Designing a nanobody against a bacterial endonuclease/exonuclease/phosphatase family protein

The target is a bacterial protein of the endonuclease/exonuclease/phosphatase family, or possibly one domain of it.

Target sequence: MMVVNIHAVNFSLGVDVYSKQLLPIGDQIAHHSGPVIMAGDFNAWSRRRMNALYRFAREMSLRQVRFTDDQRRRAFGRPLDFVFYRGLNVSEASVLVTRASDHNPLLVEFSPGKPDK

The site is made mostly of loops, and the binder is a nanobody of 117 residues.

Starting nanobody: QVQLQESGGGLVQAGGSLRLSCAASGSISSSTGMGWYRQAPGKQRELVAVIFGAETDYADSVKGRFTISRDNAKNTVYLQMDSLRPEDTAVYYCNAESLRRPRLTYWGQGTQVTVSS

Folding the sequences together gives this model.
Amino acid sequence: MMVVNIHAVNFSLGVDVYSKQLLPIGDQIAHHSGPVIMAGDFNAWSRRRMNALYRFAREMSLRQVRFTDDQRRRAFGRPLDFVFYRGLNVSEASVLVTRASDHNPLLVEFSPGKPDK
Amino acid sequence: QVQLQESGGGLVQAGGSLRLSCAASGSISSSTGMGWYRQAPGKQRELVAVIFGAETDYADSVKGRFTISRDNAKNTVYLQMDSLRPEDTAVYYCNAESLRRPRLTYWGQGTQVTVSS
């Protein structure tokens, strides 16, 4: 299982630079045959960034975890933090409301999925 | 503390143009994006346009008709509104939002735009 932690995607250098920052991550995920979790702050504050991120996830065969009562940190009306996965099943997903950070923690429980073939 | 002051609203005929200005007083960090929202009577406030560094984004309803720009020397953001339609009638609010700690959001007082048929 591969776990990717995303922390420092740019917020102001434009969508082309944003997409280029995802390429090395994509190369690592594409060479991995087992389950993947990719999570963190993606700075997807614009529609074009969000579309680039969703396209990247789709190309890597990753699905997005969906949150009930979605209290994720937002900018310009869009969430900044995401959890993507493949080869696993989501059994629980929640956002913990806190004053301890600018971003609310994300809790996700996974169970084993089908073997990647 | 940042204060935002809108100007340039008014009454205009359909097909006409207006230019809104938003002057920011105080210090605005490089991690802060600026934009325009609007609220028509009985509707929720909606994002119109955002500018952040080299990147802009627009609501679908205004793309190709509205242009957001920024003069960093004057600490001012502009919204050029062309080909105005009666459905563009709203109060337009300037907004500034930080993407880094601390989580800061600023709003102007709003300026009325009325587009007559």

The target offers aromatic rings at Phe11, Trp45 and Phe76, several arginines and the acidic Asp102. Numbering is sequential along each chain and follows no antibody scheme. All structures and binding outcomes here are computed, and none has been checked by experiment. Each round makes substitutions in the parent, the best nanobody so far.

1. F52V shrinks a CDR2 residue that rests against the target's Phe11, Ser12 and Trp45. Does the variant show enhanced predicted affinity? No, it is comparable, and the parent stays. Valine reaches the same residues, so the ring appears dispensable, although nearby hydrogen bonds rearrange.

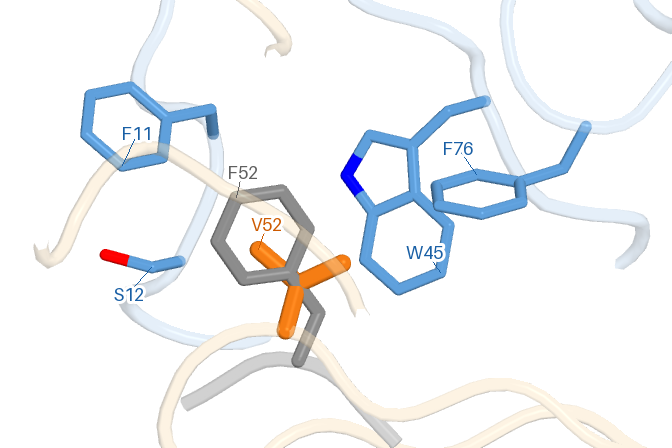
F52V beside target Phe11, Ser12 and Trp45, with the old side chain gray, the new one orange and target residues blue. Only one of the repeated predictions is pictured each time, with dashes for its possible hydrogen bonds; the discussion ignores those that don't recur across predictions.

2. E55F, D57S, A59Y and E97D come together. The binder's Glu55 forms a salt bridge with target Arg49, its Asp57 and Glu97 hydrogen-bond to the target backbone at Arg47 and Phe76, and its Ala59 has no steady contact. Does this set weaken or strengthen the modeled grip? It weakens it greatly and is dropped. No reliable binding pose emerges. Lost polar contacts may be responsible, but no single substitution can be blamed.

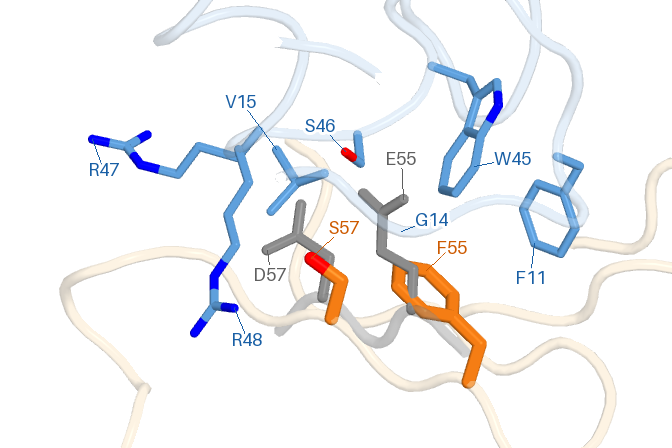
E55F and D57S near target Trp45, Ser46 and Arg47.

3. N95S shortens a CDR3 residue that only grazes target Phe76. Is this version predicted to be a better binder? No, the two are on par, and the parent is kept. Serine makes no lasting contact, which suggests the asparagine contributes little.

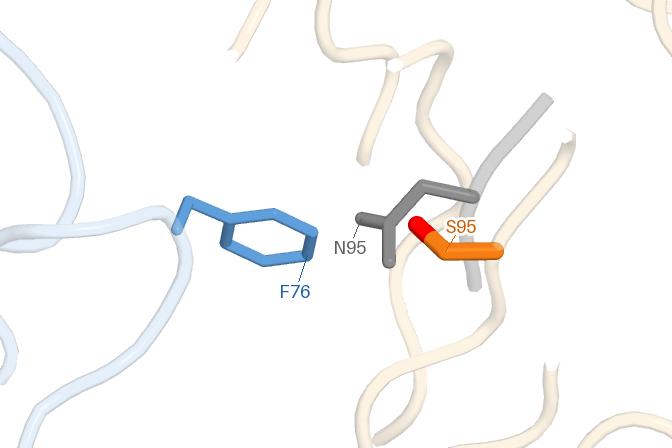
N95S near target Phe76.

4. F52I replaces the ring lying against target Phe11, Ser12 and Trp45, while E97R reverses a charge beside target Ala75 and Phe76. Is predicted affinity enhanced? Yes, and this becomes the parent. Ile52 keeps target Ser12 and Trp45, and Arg97 keeps the glutamate's packing without its hydrogen bond. The binder's Leu47 now meets target Phe76, and its Pro102 meets target Arg73 and Leu80. This broader packing may explain the gain, which belongs to the pair.

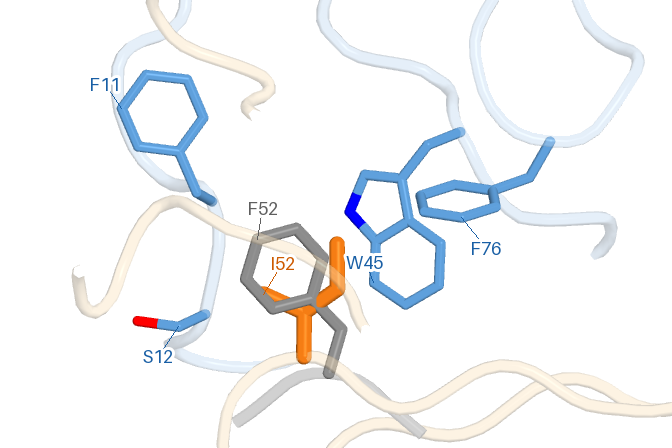
F52I among target Phe11, Ser12, Trp45 and Phe76.

5. R97H exchanges the new arginine, which lies against target Ala75 and Phe76. Does it loosen or tighten the modeled grip? It tightens it and is carried forward. Histidine holds those neighbors and adds a hydrogen bond to the backbone of target Arg74. A compact, mostly neutral ring plausibly suits this aromatic, arginine-flanked patch better than a long positive side chain.

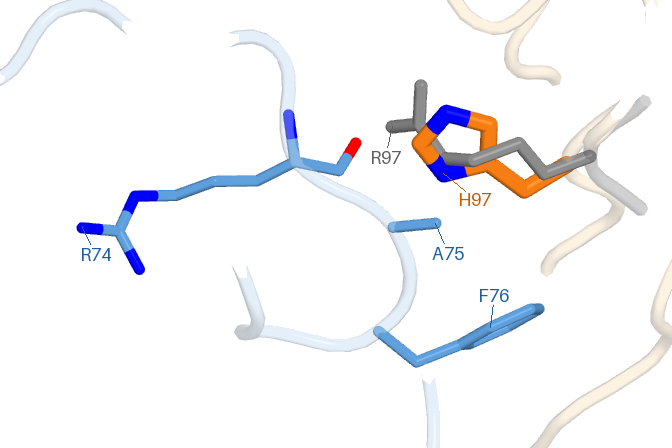
R97H beside target Arg74, Ala75 and Phe76.

6. L99F enlarges a CDR3 leucine nestled among target Phe11, Trp45, Ala75 and Leu80. Should we expect a better binder? No, a far poorer one is predicted, so leucine stays. The nanobody cannot be placed with confidence, perhaps because the rigid ring crowds a space that leucine already fills.

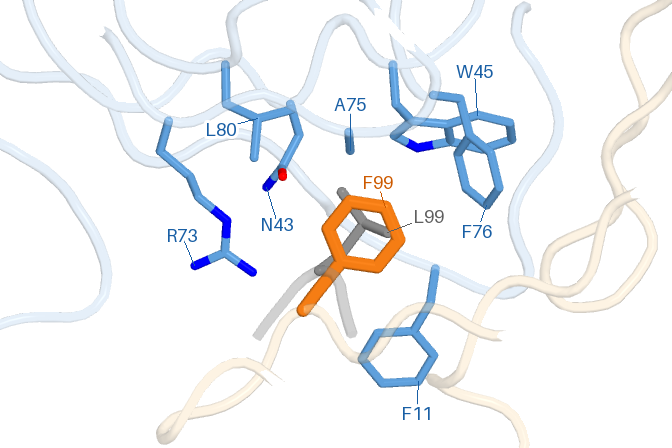
L99F among target Phe11, Trp45, Ala75 and Leu80.

7. L99F now comes with I52V, which trims a side chain touching target Ser12, Trp45 and Phe76. Does the pair show enhanced predicted affinity over the parent? No, it is diminished, and neither is kept. The binder's Phe99 contacts target Phe11, Trp45, Ala75 and Phe76, but its Pro102 leaves target Arg73 and Leu80, and its His97 loses the hydrogen bond. The setback is smaller than with L99F alone, so valine may help accommodate the ring.

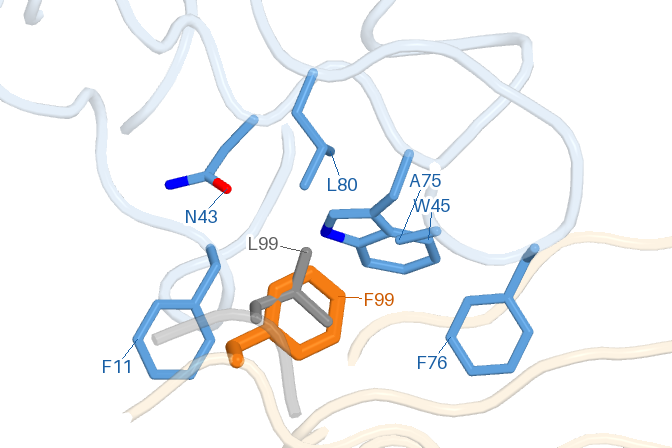
L99F with target Phe11, Trp45, Ala75 and Phe76.

8. S30V, E55Y, L99V and P102Y span all three binding loops. In that order, the old residues brush target Phe11 and Ser12, pair with its Arg49, nestle by its Trp45, and rest on its Arg73, Leu80, Asp102 and His103. Is the modeled grip weaker or stronger? It is much weaker, and the parent stands. With no dependable pose, the lost salt bridge and altered CDR3 packing are only candidate causes.

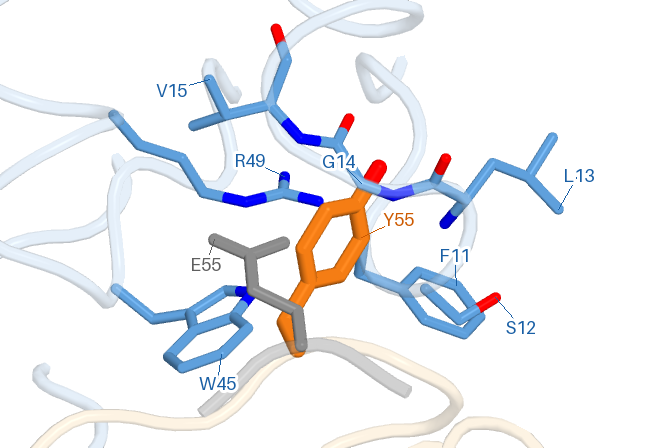
E55Y, laid onto the parent's pose, near target Gly14, Trp45 and Arg49.

9. G33A, I52K, H97Q and R101P alter a glycine skimming target Phe76, an isoleucine against target Trp45, a histidine bonded to target Arg74 and an arginine paired with target Asp102. Is this version predicted to bind better? No, it is far poorer and is discarded. Lys52 and Gln97 hydrogen-bond to the target backbone and Ala33 meets target Phe76, but Pro101 cannot form a salt bridge, and the binder's Ser31 and Leu99 leave target Phe11. The new polar contacts seemingly fail to repay the lost packing.

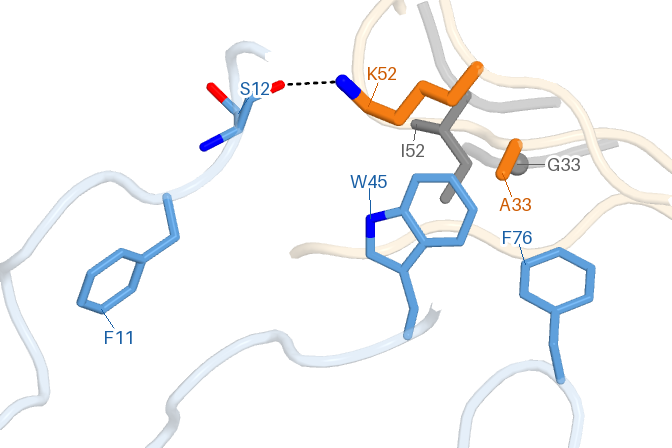
I52K and G33A near target Phe11, Ser12, Trp45 and Phe76.

10. I28L, M34I, I52V and T105Q arrive together. The binder's Ile28 and Thr105 have no steady contact, its Met34 grazes target Phe76, and its Ile52 touches target Ser12, Trp45 and Phe76. Is computed affinity enhanced? Yes, and all four enter the new parent. Val52 trades target Phe76 for Phe11, and the binder's Glu55 shifts its hydrogen bond from target Ser46 to the Gly14 backbone. The other three substitutions add no contacts, so the source of the gain remains unclear.

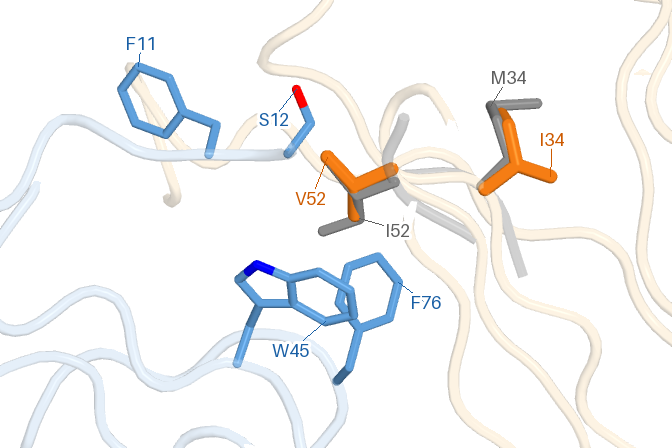
I52V and M34I near target Phe11, Ser12, Trp45 and Phe76.

11. S31D, G35R, E55Q and R103L each change a charge. The old residues respectively touch target Phe11, skim its Phe76, pair with its Arg49 and lie along its Arg73, Arg99 and Asp102. Do they weaken or strengthen the predicted grip? They weaken it sharply and are dropped. No trustworthy pose results. Losing the salt bridge or forcing arginine into a glycine's space could each be costly.

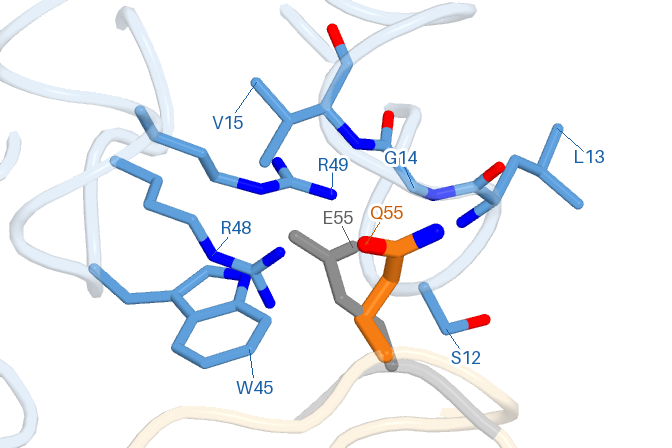
E55Q, laid onto the parent's pose, near target Gly14, Trp45 and Arg49.

12. V50S, V52Y, D57T and R100K replace two valines against target Trp45, an aspartate bonded to the backbone of target Arg47 and an arginine on target Phe11. Is the result a better binder in the model? No, it is far poorer, and the parent remains. Ser50 loses target Trp45 and Thr57 loses the hydrogen bond, although Tyr52 and Lys100 still reach target Phe11. A disrupted hydrophobic cover over the tryptophan is one likely cost.

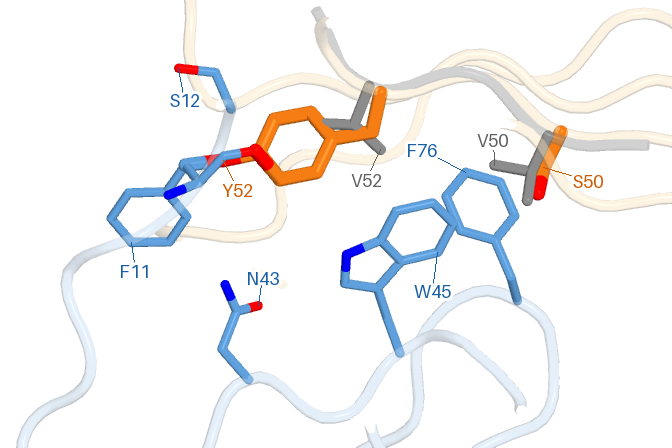
V52Y and V50S beside target Phe11, Trp45 and Phe76.

13. G33V and Y58M change residues that only just reach target Phe76 and Arg47, respectively. Does predicted affinity rise? No, it falls steeply, and both are rejected. The model finds no convincing pose, which such faint contacts do not explain. Valine may distort a loop that needs glycine, or the tyrosine may support the nanobody's fold.

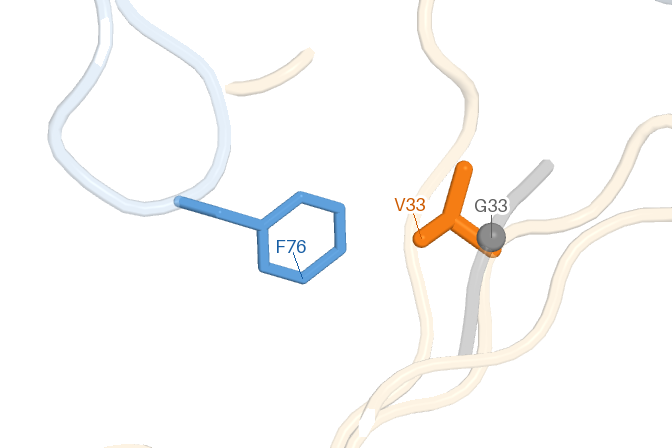
G33V near target Phe76.

14. P102Y alone replaces the CDR3 proline seated on target Arg73, Leu80, Asp102 and His103. Does it loosen or tighten the modeled grip? It loosens it greatly, so proline stays. Tyrosine gains hydrogen bonds to target Asp41 and Asn43, yet the binder's Ser31 leaves target Phe11 and its Val52 leaves target Ser12. The larger ring probably shifts the nanobody, spoiling contacts in the other loops.

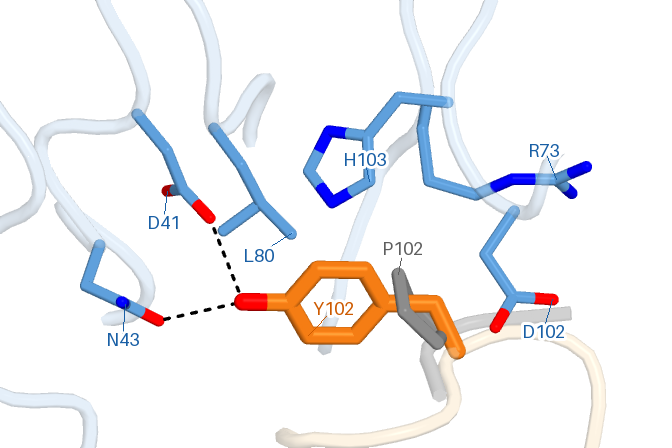
P102Y among target Asp41, Asn43, Arg73, Leu80 and His103.

15. H97Q swaps the ring against target Ala75 and Phe76 for an amide. Is this a better predicted binder? No, they are on par, and histidine is retained. Glutamine preserves the packing and hydrogen-bonds to the target backbone at Arg74 and Phe76. Those bonds may merely replace ones otherwise made with water.

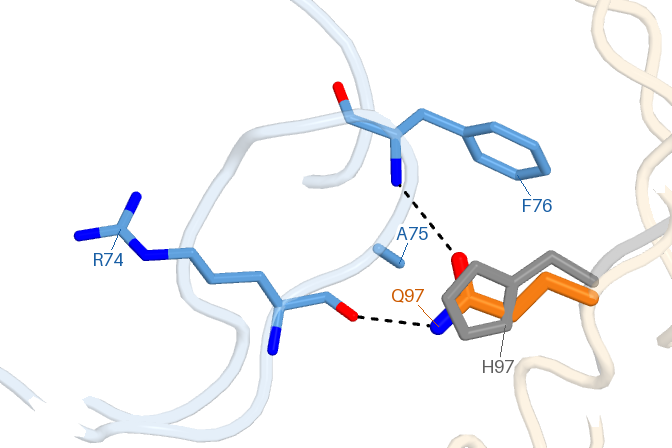
H97Q beside target Arg74, Ala75 and Phe76.

16. G33L and P102Y enlarge the glycine near target Phe76 and the proline on target Arg73, Leu80, Asp102 and His103. Is predicted affinity enhanced? No, it is greatly diminished, and the parent holds. There is no reliable pose to inspect. Since P102Y is harmful alone, the leucine's share is unknown.

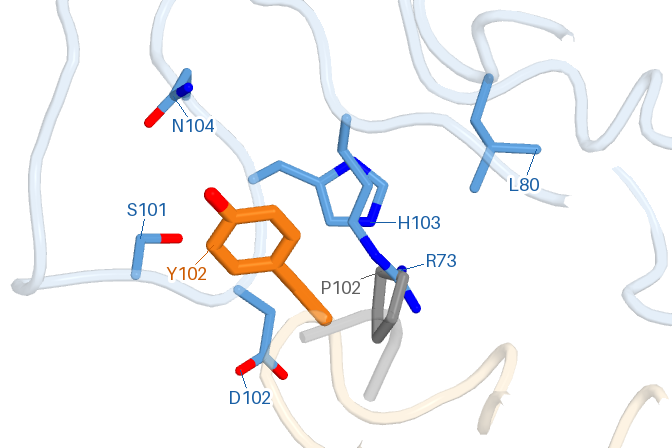
P102Y near target Arg73, Leu80, Asp102 and His103.

The best design comes from round 10 and is predicted to bind far better than the start, with a confidently modeled interface. It carries I28L, M34I, F52V, E97H and T105Q.

Final nanobody: QVQLQESGGGLVQAGGSLRLSCAASGSLSSSTGIGWYRQAPGKQRELVAVIVGAETDYADSVKGRFTISRDNAKNTVYLQMDSLRPEDTAVYYCNAHSLRRPRLQYWGQGTQVTVSS

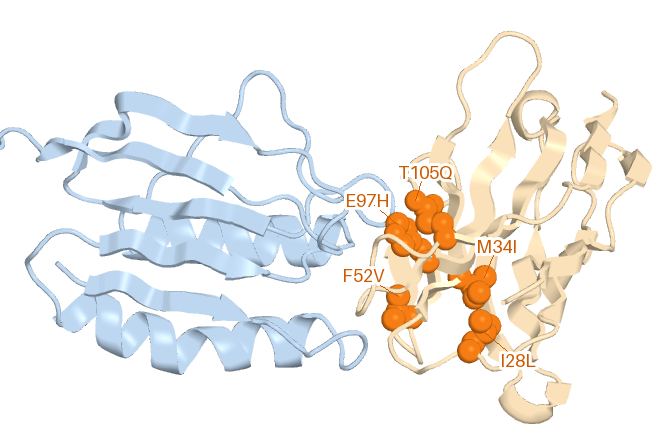
The final complex, with the target pale blue, the binder pale orange and side chains that differ from the start as orange spheres.

The predictions favor modest aliphatic side chains over the target's Phe11, Trp45 and Phe76, supplied by the binder's Leu47, Val50, Val52 and Leu99. Binder position 52 tolerates several hydrophobic residues, whereas position 99 prefers leucine to phenylalanine. At binder position 97, histidine beats arginine and glutamine does about as well as histidine. At 102, proline is strongly favored over tyrosine.

Around this core, the favored design pairs its Glu55, Asp60 and Arg101 with target Arg49, Arg47 and Asp102, and bonds its Asp57 to the target backbone. The predictions discourage replacing the binder's Glu55 or Asp57 or enlarging its Gly33, though that evidence comes only from combined substitutions. They also discourage gaining hydrogen bonds at the expense of existing packing.